Researcher: A phenylalanine on a strand of this bacterial endonuclease lies under two helices of a 65-residue minibinder, whose remaining helix meets the target's greasy N-terminal helix.

The target is: MKILLTIFIYLLTAFQSANAGGIPYTFNQKILQGKVIRVLDGDTIEIKTLPAKIVVYEVPIRVRLINIDAPEKKQPFGRWSTSQLKTLVAGKQVTVSYSHKDRYGRIIGHVFTTNGTDASRFMVQSGAAWVYERYNVDESLPALQREAQEQKRGLWADANPVPPWEWRIRN

The starting binder is: MTKEEKVRAFIEIVKKNIDIPSNYEIMYKGLSMMLPKGYSASPELNRQILELLLEIQEKAKEQAQ

Modeller: That is the target's Phe112. However plausible they look, all the structures and binding effects here are predictions, not measurements.

Researcher: Does p.Phe10Leu weaken or strengthen the binder's grip?

Modeller: It strengthens the predicted grip, making this mutant the incumbent, our best so far. In binder helix 1, Phe10 rests against target Phe8 and Leu11, while leucine keeps only Phe8. The smaller hydrophobe may fit more easily, but the contacts don't explain the gain.

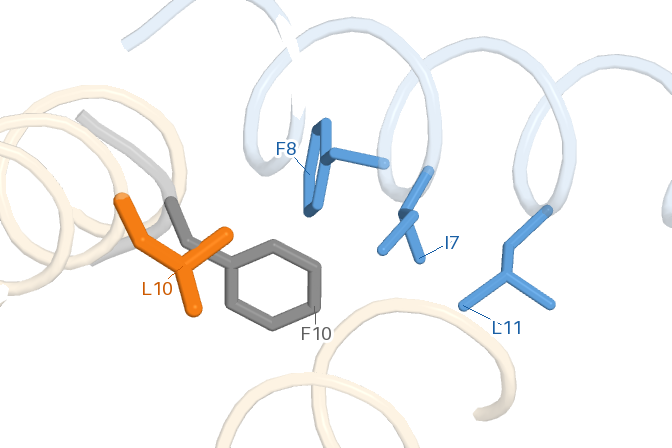
The p.Phe10Leu change, old side chain gray and new orange, with target Ile7, Phe8 and Leu11 in blue. The close-ups each come from a single predicted structure, whose polar contacts are dashed; the text counts only contacts that most of the models share.

Researcher: Does p.Ala41Leu with p.Asn46Ile match, exceed or fall short of the incumbent?

Modeller: It falls far short in predicted binding, with no reliable pose. The binder's loop residue Ala41 only grazes target Arg121, but Asn46 in helix 3 touches target Phe112 and hydrogen-bonds to the Gly116 backbone. Isoleucine's side chain cannot make that bond, though either change could be responsible.

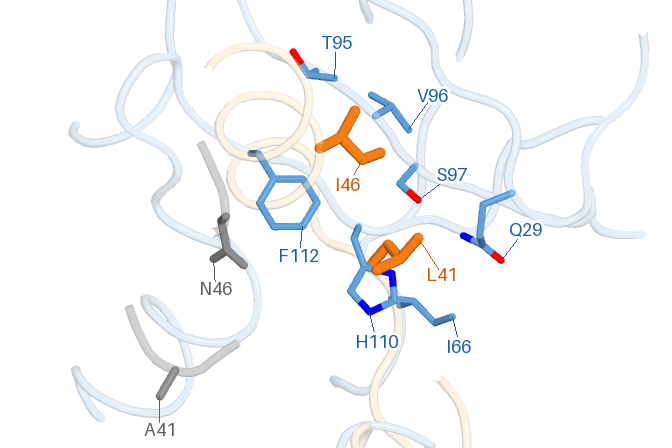
The p.Ala41Leu and p.Asn46Ile changes overlaid on the earlier pose, with target Thr95, His110 and Phe112.

Researcher: Is p.Pro36Ala an upgrade?

Modeller: Yes, a predicted upgrade, and it carries forward. Pro36 in binder helix 2 sits against target Gln29 and His110, which alanine only brushes. Elsewhere, binder Ile26 and Met33 gain target Ile9 and Phe15, respectively. Removing proline may let the helix settle better.

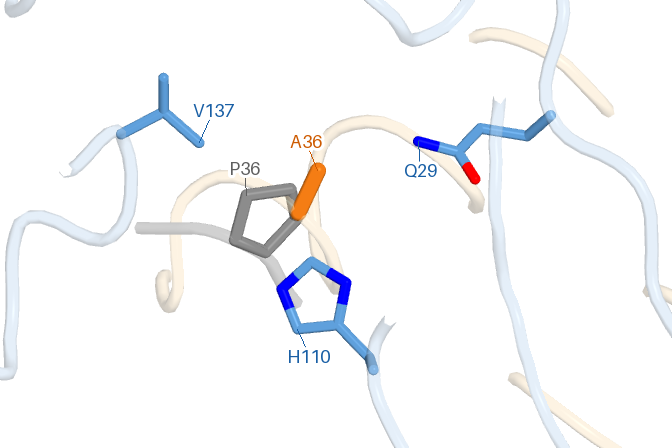
The p.Pro36Ala change with target Gln29, His110 and Val137.

Researcher: Do p.Val7Ile and p.Gly38Asp tighten or loosen the grip?

Modeller: They loosen it greatly, as modelled. In binder helix 1, Ile7 meets target Phe15 more fully than valine does. In the loop, where glycine makes little contact, Asp38 forms a salt bridge with target Arg121 but approaches the target's Asp118 and Asp138. Binder Lys3 and Lys37 also lose their bonds to target Glu139. Repulsion may outweigh the gains, though neither change is isolated.

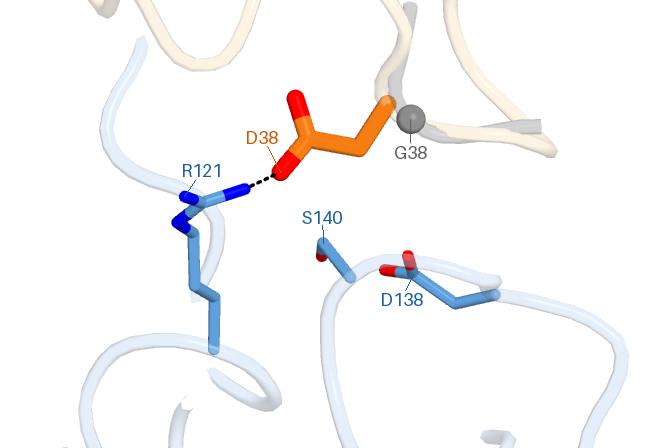
The p.Gly38Asp change with target Arg121, Asp138 and Ser140.

Researcher: How does p.Tyr28Phe with p.Leu35Tyr compare with the incumbent?

Modeller: It exceeds it in predicted binding, so both helix 2 changes stay. Phe28 gives up tyrosine's hydrogen bond to the target's Gln29 backbone, but still touches that residue and adds Ile31. Tyr35 keeps leucine's contact with target Phe112, reaches His110 and hydrogen-bonds to Ser97. A hydroxyl-tipped ring seems suited to these partly polar strands, but the credit belongs to the pair.

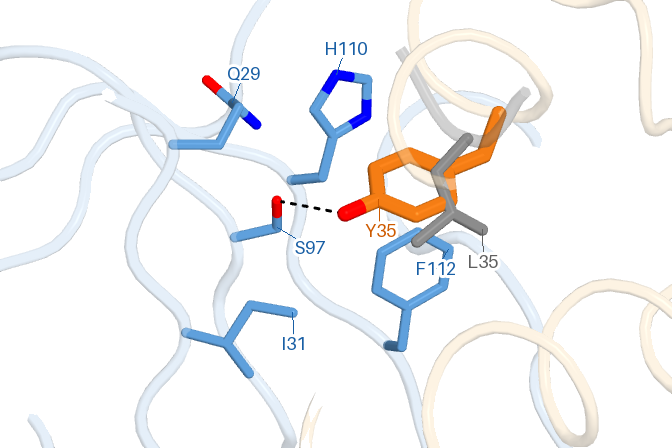
The p.Leu35Tyr change with target Ser97, His110 and Phe112.

Researcher: Is p.Asn23Gln with p.Ala41Arg an upgrade?

Modeller: No, a large predicted downgrade, without a trustworthy pose. Asn23 in binder helix 2 touches target Leu5, and Ala41 lies near target Arg121. The longer amide might fit poorly, or the arginines might repel.

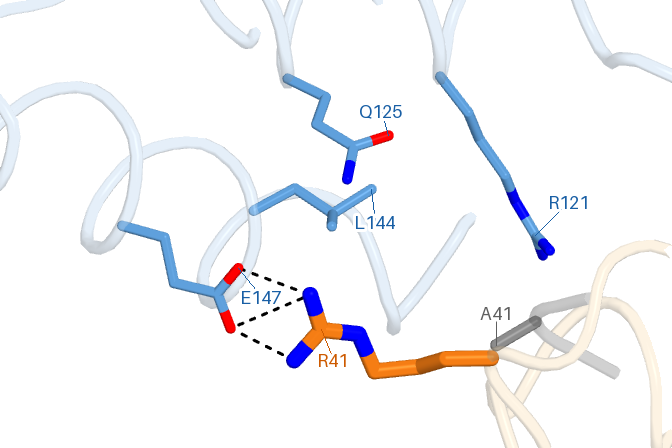
The p.Ala41Arg change with target Arg121, Gln125, Leu144 and Glu147.

Researcher: What do p.Phe28Ser and p.Tyr39Arg do to the grip?

Modeller: They weaken it sharply in the prediction, and no convincing complex emerges. Binder Phe28 covers target Gln29 and Ile31. The loop's Tyr39 lies against target Phe15 and Glu139, hydrogen-bonding to the former's backbone. Losing both rings probably undermines separate patches at once.

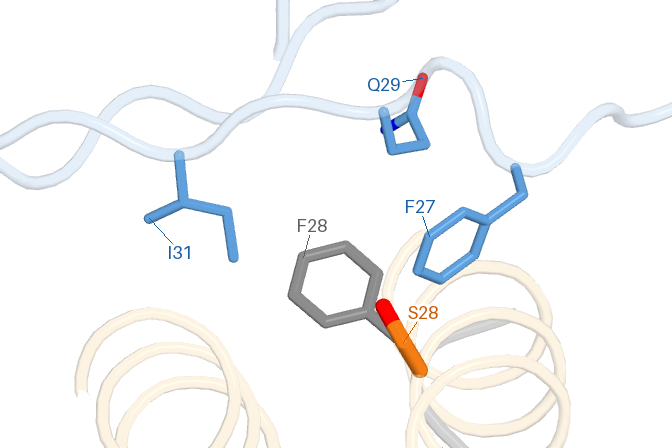
The p.Phe28Ser change overlaid on the earlier pose, with target Phe27, Gln29 and Ile31.

Researcher: Does p.Leu50Ile match, beat or trail the incumbent?

Modeller: It trails far behind in computed binding. Either side chain, in binder helix 3, contacts target Thr95 and Phe112. Binder Ile26 and Met27 lose target Phe8, although polar bonds appear to target Arg121 and Glu139. Branching nearer the backbone may disturb the helix, but the local contacts offer no explanation.

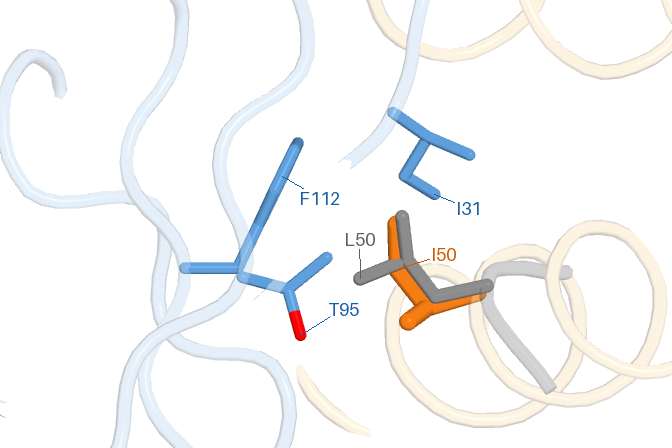
The p.Leu50Ile change with target Ile31, Thr95 and Phe112.

Researcher: Is p.Lys3Asn an upgrade?

Modeller: No, a steep predicted downgrade that leaves the pose uncertain. The incumbent's Lys3, early in helix 1, leans on target Phe15. Asparagine may be too short and polar to replace lysine's hydrocarbon stem there.

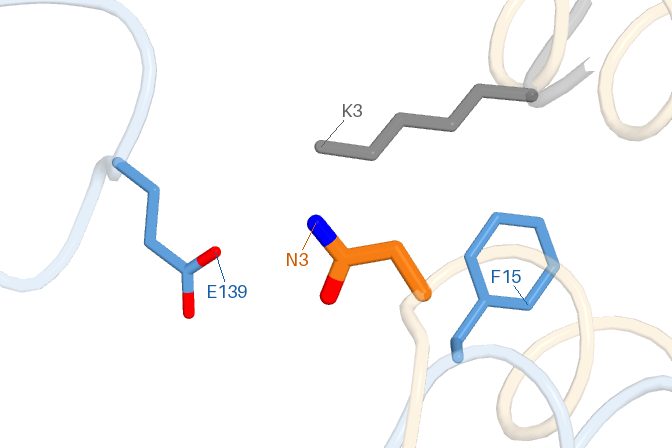
The p.Lys3Asn change overlaid on the earlier pose, with target Phe15 and Glu139.

Researcher: Do p.Asn17Thr and p.Leu50Tyr strengthen or weaken the grip?

Modeller: They greatly weaken the expected grip, and the binder cannot be placed reliably. Its Asn17, in helix 1, touches target Leu4, while Leu50 fits against target Thr95 and Phe112. Tyrosine, like isoleucine, may have an unsuitable shape there, though threonine could also contribute.

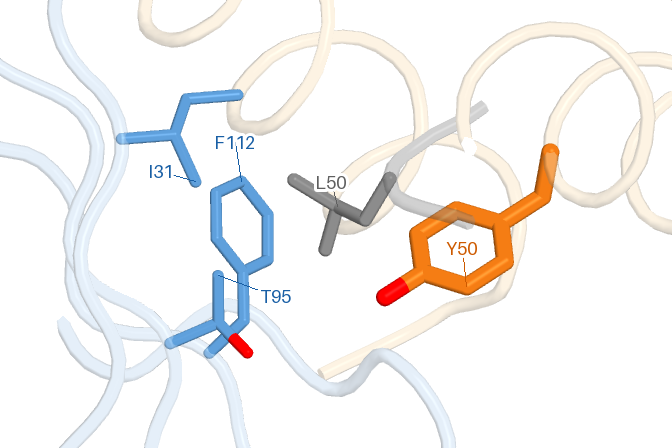
The p.Leu50Tyr change overlaid on the earlier pose, with target Ile31, Thr95 and Phe112.

Researcher: Where does p.Glu44Met stand against the incumbent?

Modeller: Far short in predicted binding, with no dependable pose. Glu44 in binder helix 3 only skims target Asn115, so its contacts don't account for the loss.

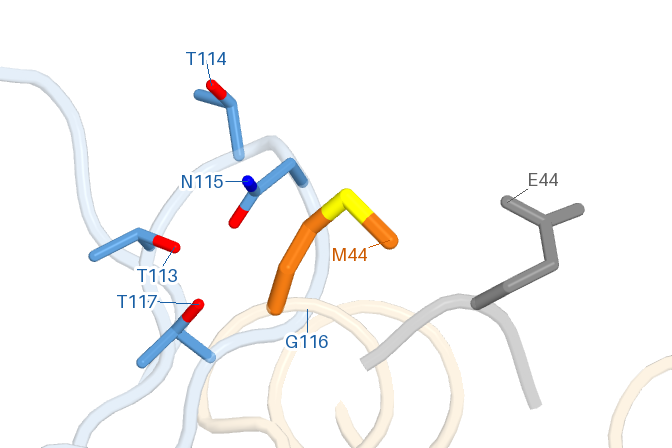
The p.Glu44Met change overlaid on the earlier pose, with target Thr114, Asn115 and Gly116.

Researcher: Is p.Ile13Pro an upgrade?

Modeller: No, a large modelled downgrade. Binder Ile13 nestles among target Leu4, Ile7 and Phe8, whereas proline holds no lasting contact. The binder shifts, and its Lys3, Lys6 and Val7 leave target Phe15. Proline lacks a backbone amide hydrogen and probably distorts helix 1.

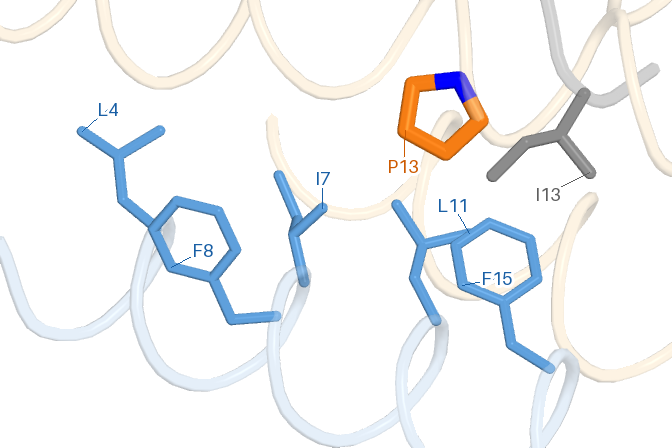
The p.Ile13Pro change with target Leu4, Ile7 and Phe8.

Researcher: Does p.Asn17Gly loosen or tighten the grip?

Modeller: It loosens the predicted grip severely. Glycine scarcely reaches target Leu4, where asparagine rests, and binder Tyr35 loses target Ser97 and His110. Added flexibility in helix 1 might explain that distant effect.

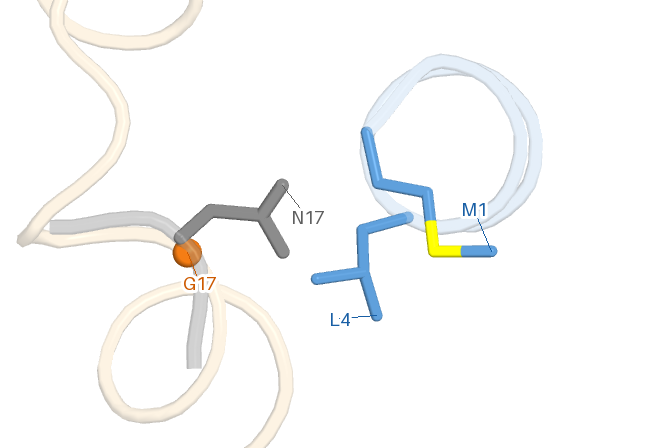
The p.Asn17Gly change with target Met1 and Leu4.

Researcher: Does p.Lys6Met with p.Ala36Thr retain, exceed or fall short of the incumbent's binding?

Modeller: It roughly retains it, as computed, and the incumbent stays. In binder helix 1, Lys6 contacts target Ala14 and Phe15, while methionine merely brushes Phe8, and neighbouring contacts with target Phe15 and Leu4 disappear. Binder Thr36, like alanine, only grazes the target around His110. The contacts don't show why the losses cost so little.

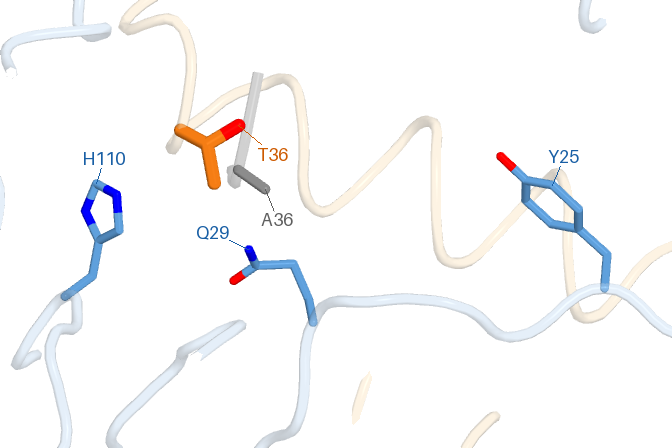
The p.Ala36Thr change with target Tyr25, Gln29 and His110.

Researcher: Is p.Asn23Ser an upgrade?

Modeller: No, a major predicted downgrade, with no clear pose. Serine may be too short to reach target Leu5 as asparagine does. The longer glutamine also fares badly, albeit in a pair, so asparagine's particular geometry may matter.

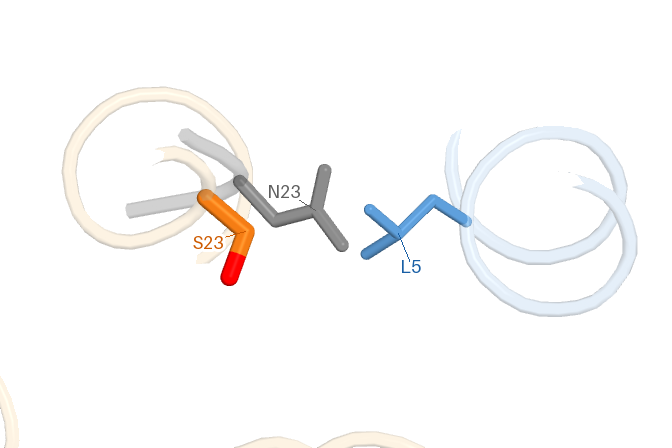
The p.Asn23Ser change with target Leu5.

Researcher: How do p.Leu10Arg and p.Pro43Asn affect the grip?

Modeller: They weaken it in the prediction. In binder helix 3, Asn43 keeps proline's contacts with target Gly116 and Thr117 and adds a hydrogen bond to the latter. But Arg10 abandons target Phe8, Leu11 and Leu12, the incumbent leucine's partners, and only skims Tyr10. The pose moves, and helix 1 loses contacts with target Phe15. Charge on that greasy face is the likelier cause, though it isn't isolated.

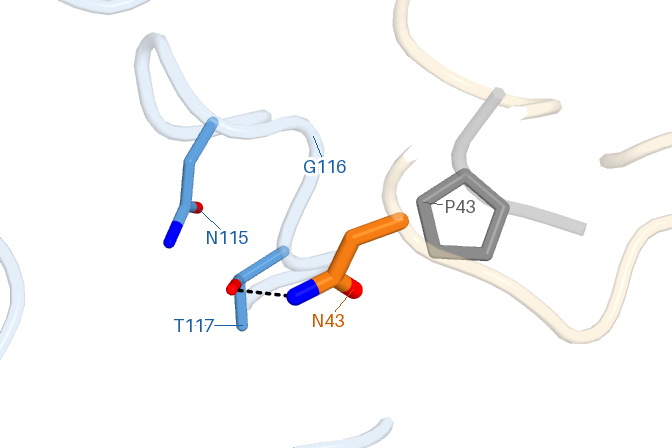
The p.Pro43Asn change with target Asn115, Gly116 and Thr117.

Researcher: Which design is best overall?

Modeller: The one carrying p.Phe10Leu, p.Tyr28Phe, p.Leu35Tyr and p.Pro36Ala. Its predicted binding is far better than the starting binder's, and its interface is confidently modelled.

Its sequence is: MTKEEKVRALIEIVKKNIDIPSNYEIMFKGLSMMYAKGYSASPELNRQILELLLEIQEKAKEQAQ

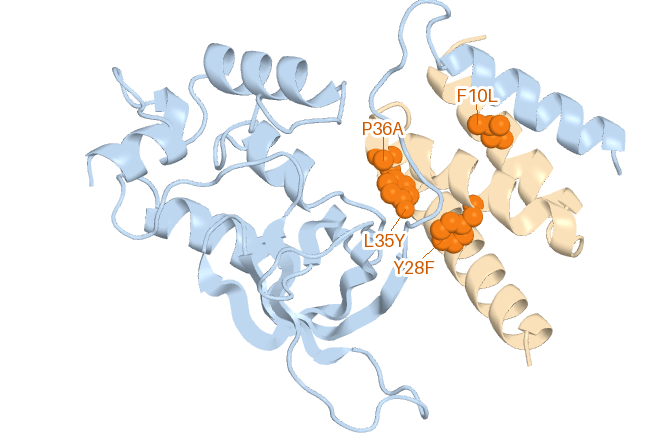
The final complex, target pale blue and binder pale orange, with the changed side chains as orange spheres.

Researcher: What does this target want from a binder?

Modeller: The predictions favor covering two surfaces. Along the target's helix from Leu4 to Phe15, they favor aliphatic binder residues at 10 and 13, flanked by the long Lys3, aromatic Tyr39 and asparagines at 17 and 23. Around the target's Ile31 and Phe112, they favor the binder's aromatic pair Phe28 and Tyr35, with Asn46 for hydrogen bonding and specifically leucine at 50. Alanine suits binder position 36 better than proline.

They disfavor proline at binder position 13, glycine at 17 and, for unclear reasons, methionine at 44. More tentatively, since the evidence comes from paired changes, they argue against charge at 10, bulk at 41 and an acid at 38 beside the target's aspartates.